Mutating a nanobody against a Bacillota redoxin domain-containing protein

The target was a redoxin domain-containing protein from Bacillota, with this sequence: MNKLPNLPIQIVGRDNVSNLYDLLGSRPLVLALHRFFGCTLSQYELGNLIREYRSLENPGFDLVVGVQSYPAYIRSLQDRFDGVPVICDVEGELYKALGLGSAADREELGRNPIVAETVAKAKEAGLVHGEDSGNPLQYPGLFVIAPDGEIRYAFRADAPAGLPSLADAAREAGLR

The starting nanobody, numbered sequentially along its chain, was: EVQLVESGGGLVQAGGSLRLSCVASGITISDDALAWYRQPPGNERDWVATIILDKTKYADSVKGRFTVSRDNAKNTLYLQMNSLEPEDTATYYCWDLDYQIWGQGTLVTVSS

Folding the sequences together gives this model.
């Protein structure tokens, strides 16, 4: 299906949002879904994505991120998101609806060399493991959504890290 | 090669004590989130304890009896188990929450 499903959502950093389509406006939306935020892989990649977004003057798209963490936890850390709204989907309903995968078990999850590489970078950046929640086996994804809900680009990771940059995603979606 | 290796398991009488060790090689675990799990015979792995920096958490079944700690100079995670009960019989595994890797396990048998 090439259309974003319209699901109820919980969000931090944006008022008057009850459903996923409430996030759509006149510009394309980049929707980046990470593992739970306590995971240093999620913290590292989400942090890089937000810094990239904020470095752009007039990017031509909106950014919303999602994590499998509770709203109270994310509200306690709002400065980490630099004004980017955060979908909180502990049960992973949006992840399932968008076809994101999971590892079969914890041994498979850790086997990909990108895990050790990314953990090393997160440690160098001073990131520390936080609150566990959601599906510990979850893989992330990144989507570019047109104003009418058409999915123009979908990246569904097969590892617990390794999402594309915004620049790469925008290029693949035809926004540049 | 990245490895976690548990040791210190064995046979012990109820009421006794054991200290388990988990030595890491190929990585430094000094700032990692680390945990102990156990797998009773014929059952799934159950969470026992977690340590993140200087903060610890315990499953209700082991609170007051078990203590998790680490020695960063030795790159080692410990589990001190006191007042052992037959229900504590299991294979004990250490797990690095950041690197997502398990040790091979060490068997603890508590006889009545």
């Amino acid at each position: 299906m090439n259309k974003l499903p319209n699901l109820p959502i919980q969000i931090v950093g944006r008022d008057n949002v009850s459903n996923l389509y409430d996030l759509l406006g006149s510009r394309p939306l980049v929707l980046a879904l990470h593992r739970f935020f306590g995971c240093t892989l999620s913290q590292y990649e989400l942090g890089n994505l937000i810094r990239e977004y904020r470095s752009l003057e007039n990017p031509g798209f909106d950014l919303v991120v999602g994590v499998q963490s509770y709203p109270a936890y994310i509200r306690s850390l709002q400065d980490r998101f630099d004004g980017v709204p955060v979908i909180c989907d502990v049960e992973g309903e949006l992840y399932k609806a968008l076809g994101l995968g999971s590892a079969a078990d914890r041994e498979e999850l850790g086997r990909n060399p990108i895990v050790a590489e990314t953990v090393a970078k997160a440690k160098e950046a001073g990131l520390v493991h936080g609150e566990d929640s959601g599906n510990p086996l979850q893989y992330p994804g990144l989507f570019v959504i047109a104003p009418d809900g058409e999915i123009r680009y979908a990246f569904r990771a097969d590892a617990p890290a390794g999402l594309p940059s915004l620049a790469d995603a925008a290029r693949e979606a035809g926004l540049r | 090669e990245v490895q976690l290796v548990e040791s210190g398991g064995g046979l012990v009488q109820a009421g006794g004590s054991l200290r388990l060790s988990c030595v890491a090689s190929g990585i430094t675990i000094s700032d990692d989130a680390l945990a102990w799990y156990r797998q009773p015979p014929g059952n799934e792995r159950d969470w026992v304890a977690t340590i993140i920096l200087d903060k610890t958490k315990y499953a209700d079944s082991v609170k007051g009896r078990f203590t998790v700690s680490r020695d960063n100079a030795k790159n080692t995670l410990y589990l001190q188990m006191n007042s052992l009960e037959p229900e504590d019989t299991a294979t004990y595994y250490c797990w690095d929450l950041d690197y997502q890797i398990w040790g091979q396990g060490t068997l603890v048998t508590v006889s009545s």

All structures and binding effects here came from computation, and none was measured.

The first trial made the mutation A33V in CDR1, which scored below the starting design. The nanobody's Ala33 had rested against His129 in a target loop, and with valine the complex could no longer be modelled reliably. A branched side chain may have been too bulky so close to the histidine ring.

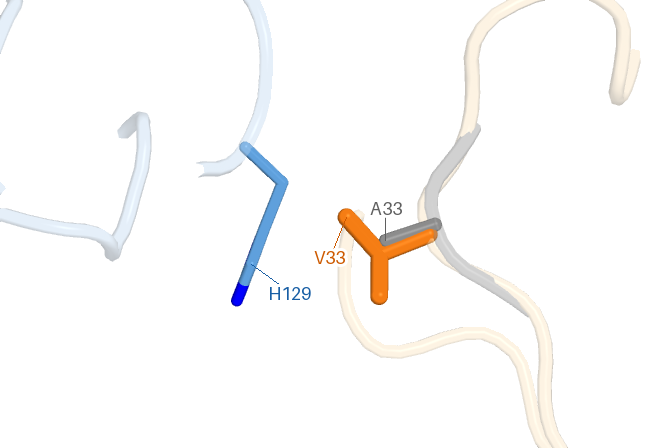
A33V near the target's His129, overlaid on the earlier pose, with the old side chain gray, the new one orange and target residues blue. Here and below, any dashes link polar atoms that lie close in one sampled model; some don't hold up in repeat predictions, and the text doesn't count them.

T28S+I52L+D98S was predicted to destabilize the complex. Before the change, the backbone of Thr28 hydrogen-bonded to the target's Lys123, Ile52 in CDR2 lay against its His129, and Asp98 in CDR3 hydrogen-bonded to its Thr40 and His129. The variant's placement was uncertain. Serine may have been a poor substitute for the aspartate's carboxylate, but the three effects could not be separated.

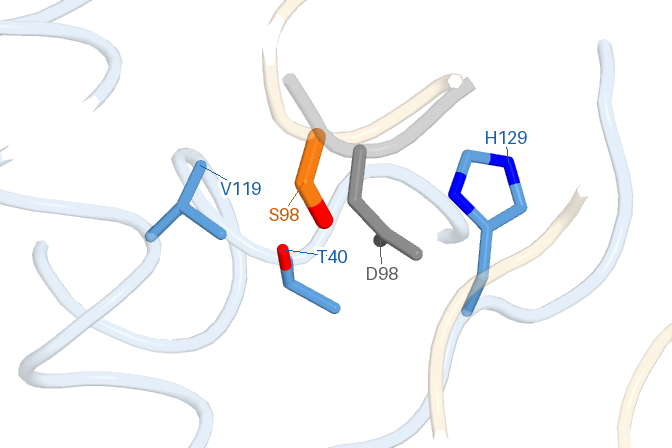
D98S overlaid on the earlier pose, with the target's Thr40, Val119 and His129.

Y99G, in CDR3, scored below the current lead, which was still the starting design. Tyr99 had covered the target's Ala116, Val119 and Lys123, and no dependable binding arrangement emerged without it. Glycine removes the side chain and loosens the backbone, so it probably cost both nonpolar contact and loop rigidity.

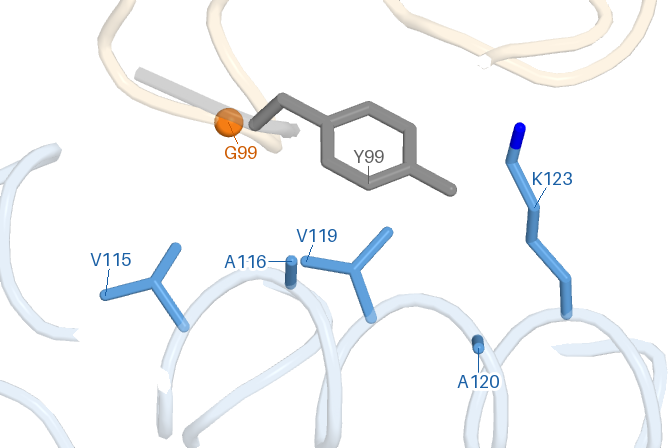
Y99G overlaid on the earlier pose, with the target's Val115, Ala116, Val119, Ala120 and Lys123.

With L53I in CDR2, the score was essentially unchanged, and the mutation was not kept. Leu53 had touched the target's Val128. Isoleucine offers similar size and hydrophobicity, but the variant's position was too uncertain to say whether that contact survived.

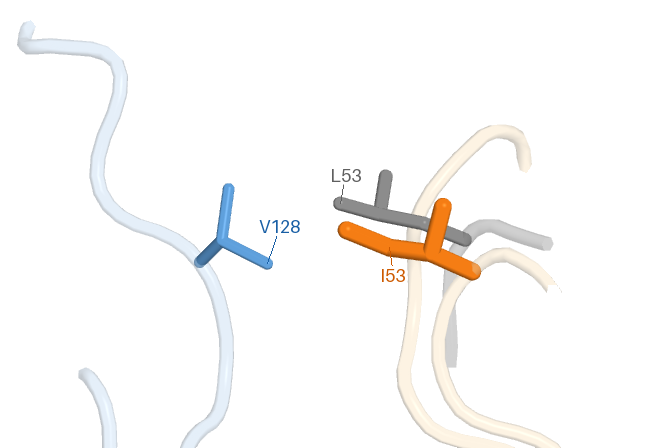
L53I beside the target's Val128.

The next trial, A33S+I52S+Y99M, came out below the current lead. Ala33 and Ile52 had both met the target's His129, while Tyr99 lay across its Ala116, Val119 and Lys123. No trustworthy model of the new complex was obtained. Two polar serines may have weakened the packing around the histidine, although the methionine could also have contributed.

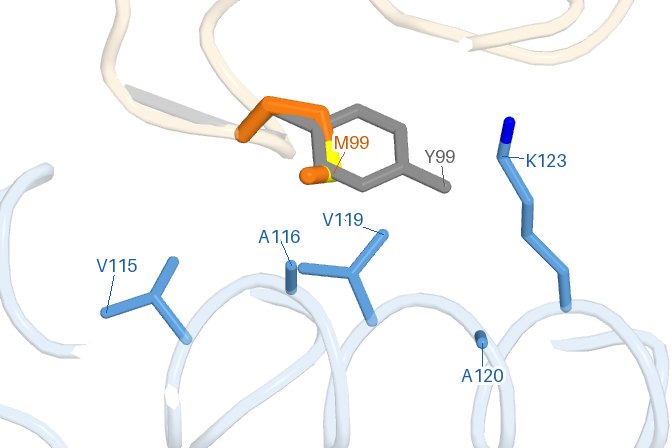
Y99M overlaid on the earlier pose, with the target's Val115, Ala116, Val119, Ala120 and Lys123.

D31Q, in CDR1, was predicted to stabilize the complex and became the current lead. Neither the aspartate nor the glutamine touched the target consistently, so direct contacts did not explain the gain. Removing a negative charge might have altered the loop's shape or its electrostatics.

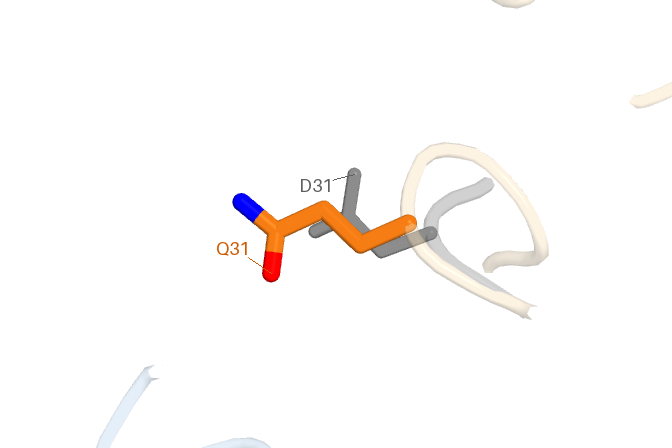
D31Q, with no target residue near enough to be drawn.

D98G scored far below the current lead. In that design, Asp98 hydrogen-bonded to the target's Thr40, whereas the glycine variant could not be placed with any certainty. Together with the earlier trial containing serine here, this suggested that the carboxylate helped to position CDR3. Added backbone flexibility may have compounded the loss.

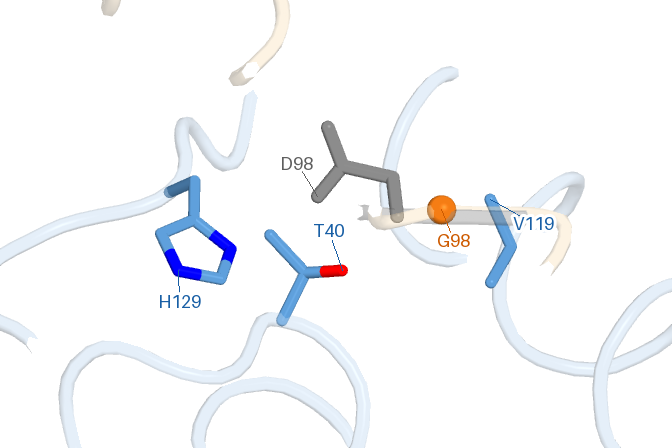
D98G overlaid on the earlier pose, with the target's Thr40, Val119 and His129.

Q100Y, also in CDR3, scored above the current lead and was carried forward alongside D31Q. Gln100 had touched the target's Leu109 and Val115. Tyrosine kept the Leu109 contact and added a hydrogen bond to the target's Arg35. A nonpolar ring ending in a hydroxyl plausibly suited a site with hydrophobic residues and an arginine close together.

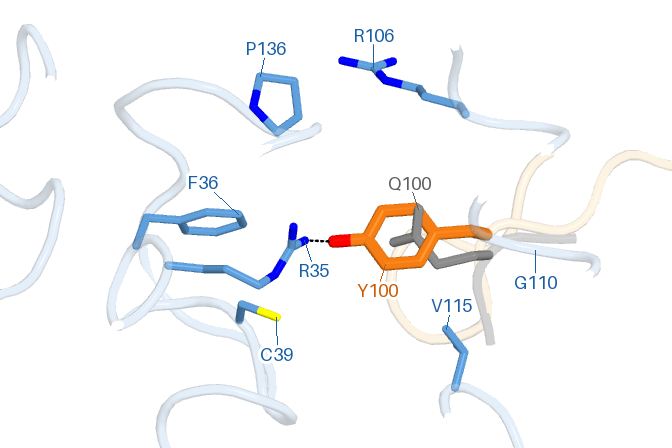
Q100Y among the target's Arg35, Phe36, Cys39, Arg106, Gly110, Val115 and Pro136.

The combination I52L+W95Y+Y99L was predicted to stabilize the complex further, and all three mutations entered the current lead. Ile52 had only grazed the target's His129 and Gly130, but leucine settled against His129. In CDR3, Tyr95 lay on the target's Arg106 as tryptophan had, and Leu99 retained only Lys123 of the three target residues that Tyr99 had covered.

Elsewhere, the nanobody's Tyr100 gained contacts with Gly110 and Val119, and its Gln31 reached Val128 as Leu53 lost hold of it. The smaller residues at 95 and 99 may have let CDR3 seat differently, but this trial alone could not credit any one mutation. I52L had, after all, also been part of a combination that scored lower.

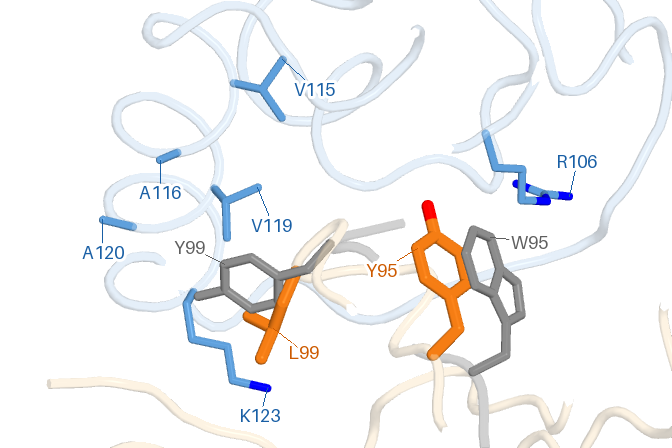
Y99L and W95Y, with the target's Arg106, Val115, Ala116, Val119, Ala120 and Lys123.

T28R, in CDR1, scored about level with the current lead and was set aside. Threonine and arginine each just brushed the target's Lys123. The position seemed too peripheral for the added length and positive charge to matter.

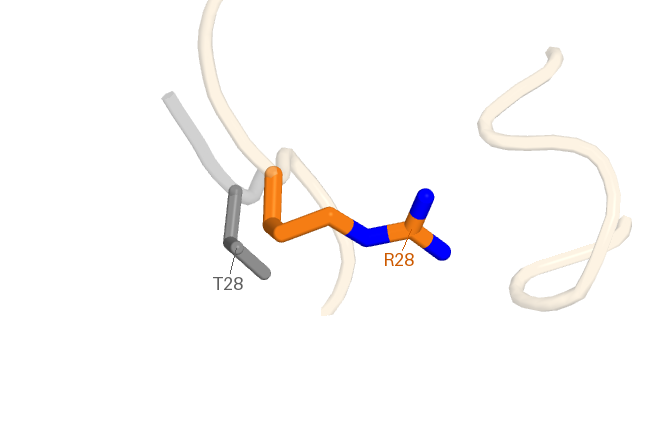
T28R, with no target residue within drawing range.

Reversing one earlier mutation with Y95W was predicted to destabilize the complex greatly. Both rings lay against the target's Arg106, and the nanobody's Leu97 even gained a contact with His129, so the contacts gave no clear reason. The larger indole may have fitted less well. This single change did show that Tyr95 was important to the current lead's score.

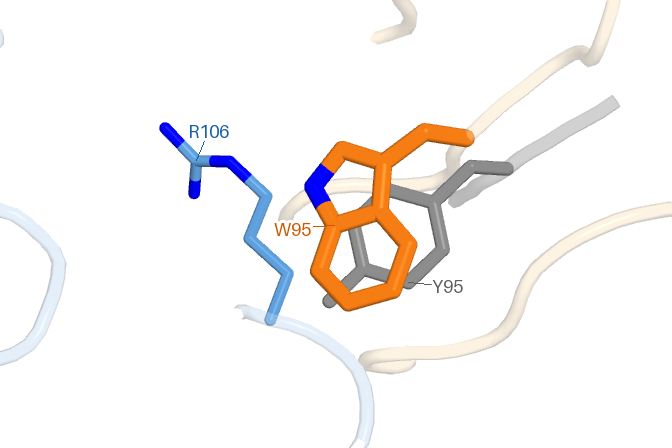
Y95W beside the target's Arg106.

I27E+T28W+D32E, all in CDR1, fell far below the current lead. Ile27 had leaned on the target's Lys123 and Thr28 had skimmed it, but neither replacement held a lasting contact. Glu32 preserved the salt bridge that Asp32 made to that lysine.

The nanobody also shifted. Its Ile29, Asp98 and Leu99 picked up the target's Ala120, Thr40 and Ala116, respectively. Meanwhile Gln31 left Val128, Tyr100 left Leu41, and the framework residue Tyr37 lost its hydrogen bond to Arg106. Keeping the salt bridge was not enough, though the responsible mutation remained unknown.

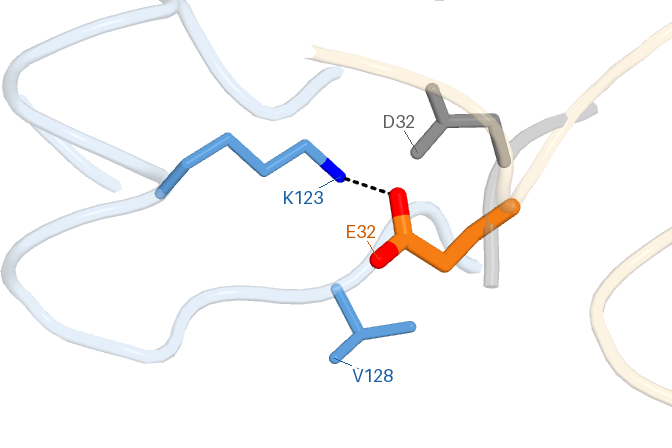
D32E with the target's Lys123 and Val128.

For Y100K, the prediction was a strongly destabilized complex. Tyr100 had hydrogen-bonded to the target's Arg35 while nestling among its Leu41, Leu109, Gly110, Val115 and Val119. The lysine variant gave no reliable binding geometry. A positive charge was probably ill suited to a largely nonpolar pocket next to an arginine.

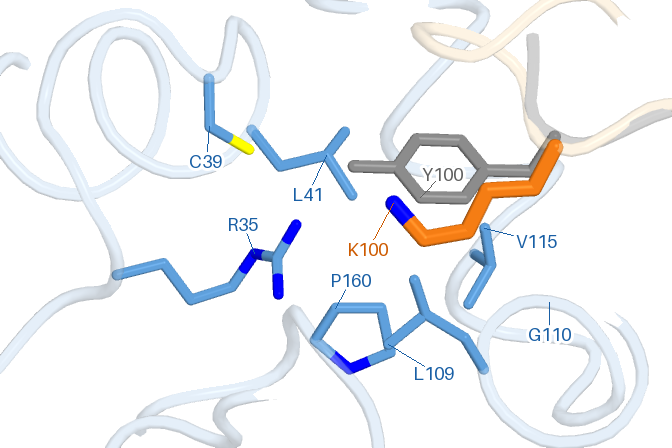
Y100K overlaid on the earlier pose, with the target's Arg35, Cys39, Leu41, Leu109, Gly110, Val115 and Pro160.

L97K, in CDR3, scored much lower than the current lead. Leu97 had lain against the target's Arg106, whereas lysine touched His129 and formed a salt bridge with the target's Asp132. The nanobody's Leu99 gained Ala116, but its Gln31, Tyr37 and Asp98 lost their respective contacts with Val128, Arg106 and His129. The new ion pair apparently did not repay the disruption around it.

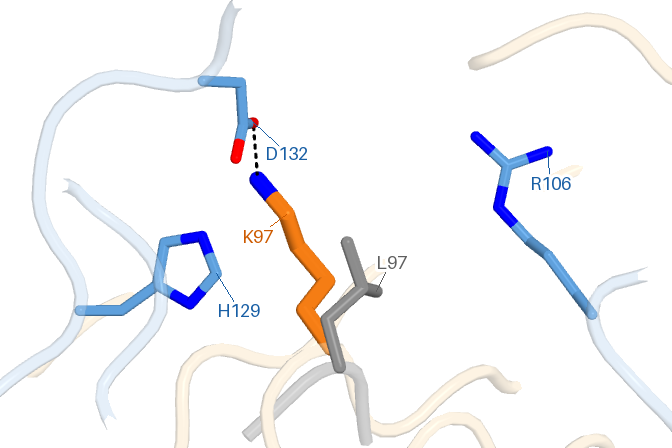
L97K with the target's Arg106, His129 and Asp132.

Y100I put the score far below that of the current lead. Isoleucine still touched the target's Leu109, Gly110 and Val115, but lacked tyrosine's contacts with Leu41 and Val119 and its hydrogen bond to Arg35. The nanobody's Leu52, Leu97 and Asp98 gained contacts with Val128, His129 and Thr40, respectively, while Gln31 left Val128 and Asp98 stopped resting on His129. Taken with glutamine and lysine, this suggested that the pocket needed both an aromatic ring's breadth and a polar tip.

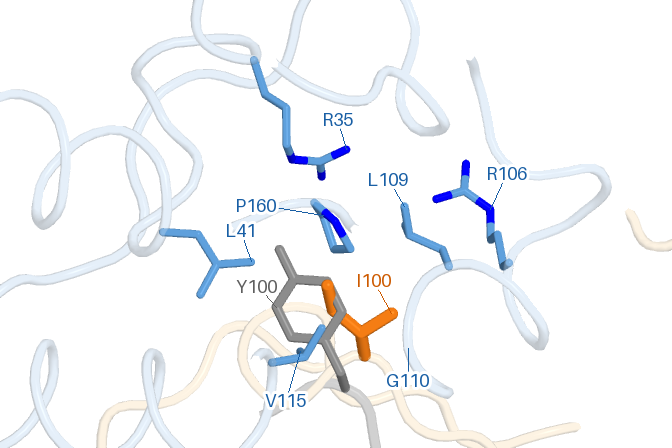
Y100I among the target's Arg35, Leu41, Arg106, Leu109, Gly110, Val115 and Pro160.

Y95F was predicted to destabilize the complex, though less severely than tryptophan had. Phenylalanine still lay on the target's Arg106. The nanobody's Leu99 gained Ala116, but Tyr37 lost its hydrogen bond to Arg106, Tyr100 lost Leu41 and Gln31 lost Val128. Tyrosine's hydroxyl therefore seemed to matter, perhaps by steadying neighboring residues, although no hydrogen bond from it to the target was seen.

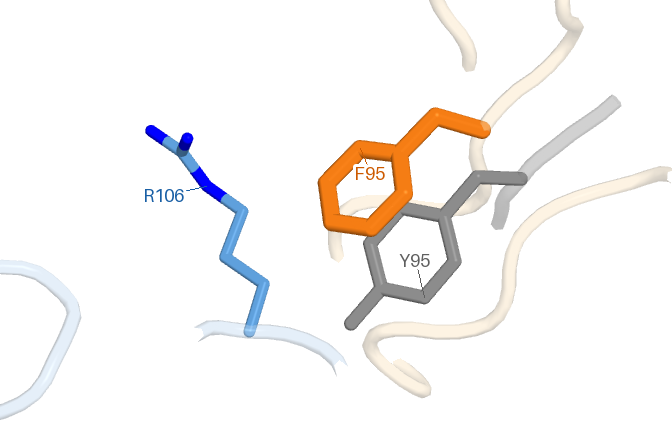
Y95F beside the target's Arg106.

The best design overall carried D31Q+I52L+W95Y+Y99L+Q100Y. It scored far above the starting nanobody, and its interface was predicted with moderate confidence.

Its sequence was: EVQLVESGGGLVQAGGSLRLSCVASGITISQDALAWYRQPPGNERDWVATILLDKTKYADSVKGRFTVSRDNAKNTLYLQMNSLEPEDTATYYCYDLDLYIWGQGTLVTVSS

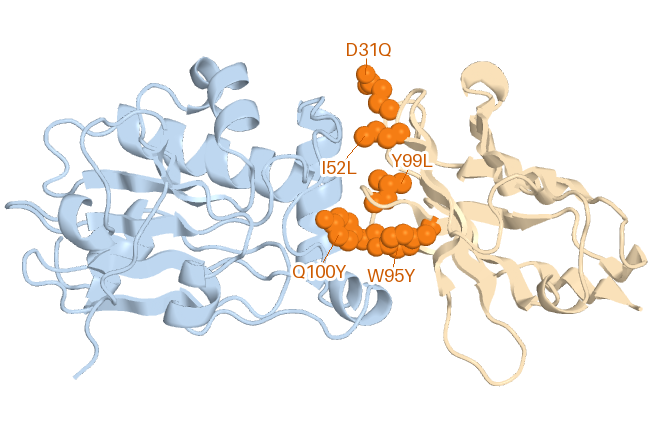
The whole final complex, with the target pale blue, the nanobody pale orange and side chains that differ from the start as orange spheres.

The predictions favored a binder anchored through CDR3. Position 100 did best as tyrosine, filling the target's pocket of Leu41, Leu109, Gly110, Val115 and Val119 and hydrogen-bonding to Arg35. The target's Arg106 was best met by tyrosine at 95 and nonpolar leucine at 97. The framework supported them, with Tyr37 hydrogen-bonding to Arg106, Trp102 lying against Arg106 and Glu107, and Arg45 forming a salt bridge to Glu107.

At the target's His129 loop, the favored design offered a small Ala33, a hydrophobic Leu52 and a hydrogen-bonding Asp98, with neutral Gln31 against the target's Val128. The target's Lys123 was paired with acidic Asp32 and flanked by nonpolar Ile27 and Leu99, although the evidence for these three choices came only from contacts and combined mutations.

The predictions argued against glycine at 98 or 99, valine at 33, lysine at 97 or 100, isoleucine at 100, and tryptophan or phenylalanine in place of Tyr95. They also gave little reward for a new contact, even a salt bridge, when the established ones around the target's Arg106 or in the Tyr100 pocket were lost.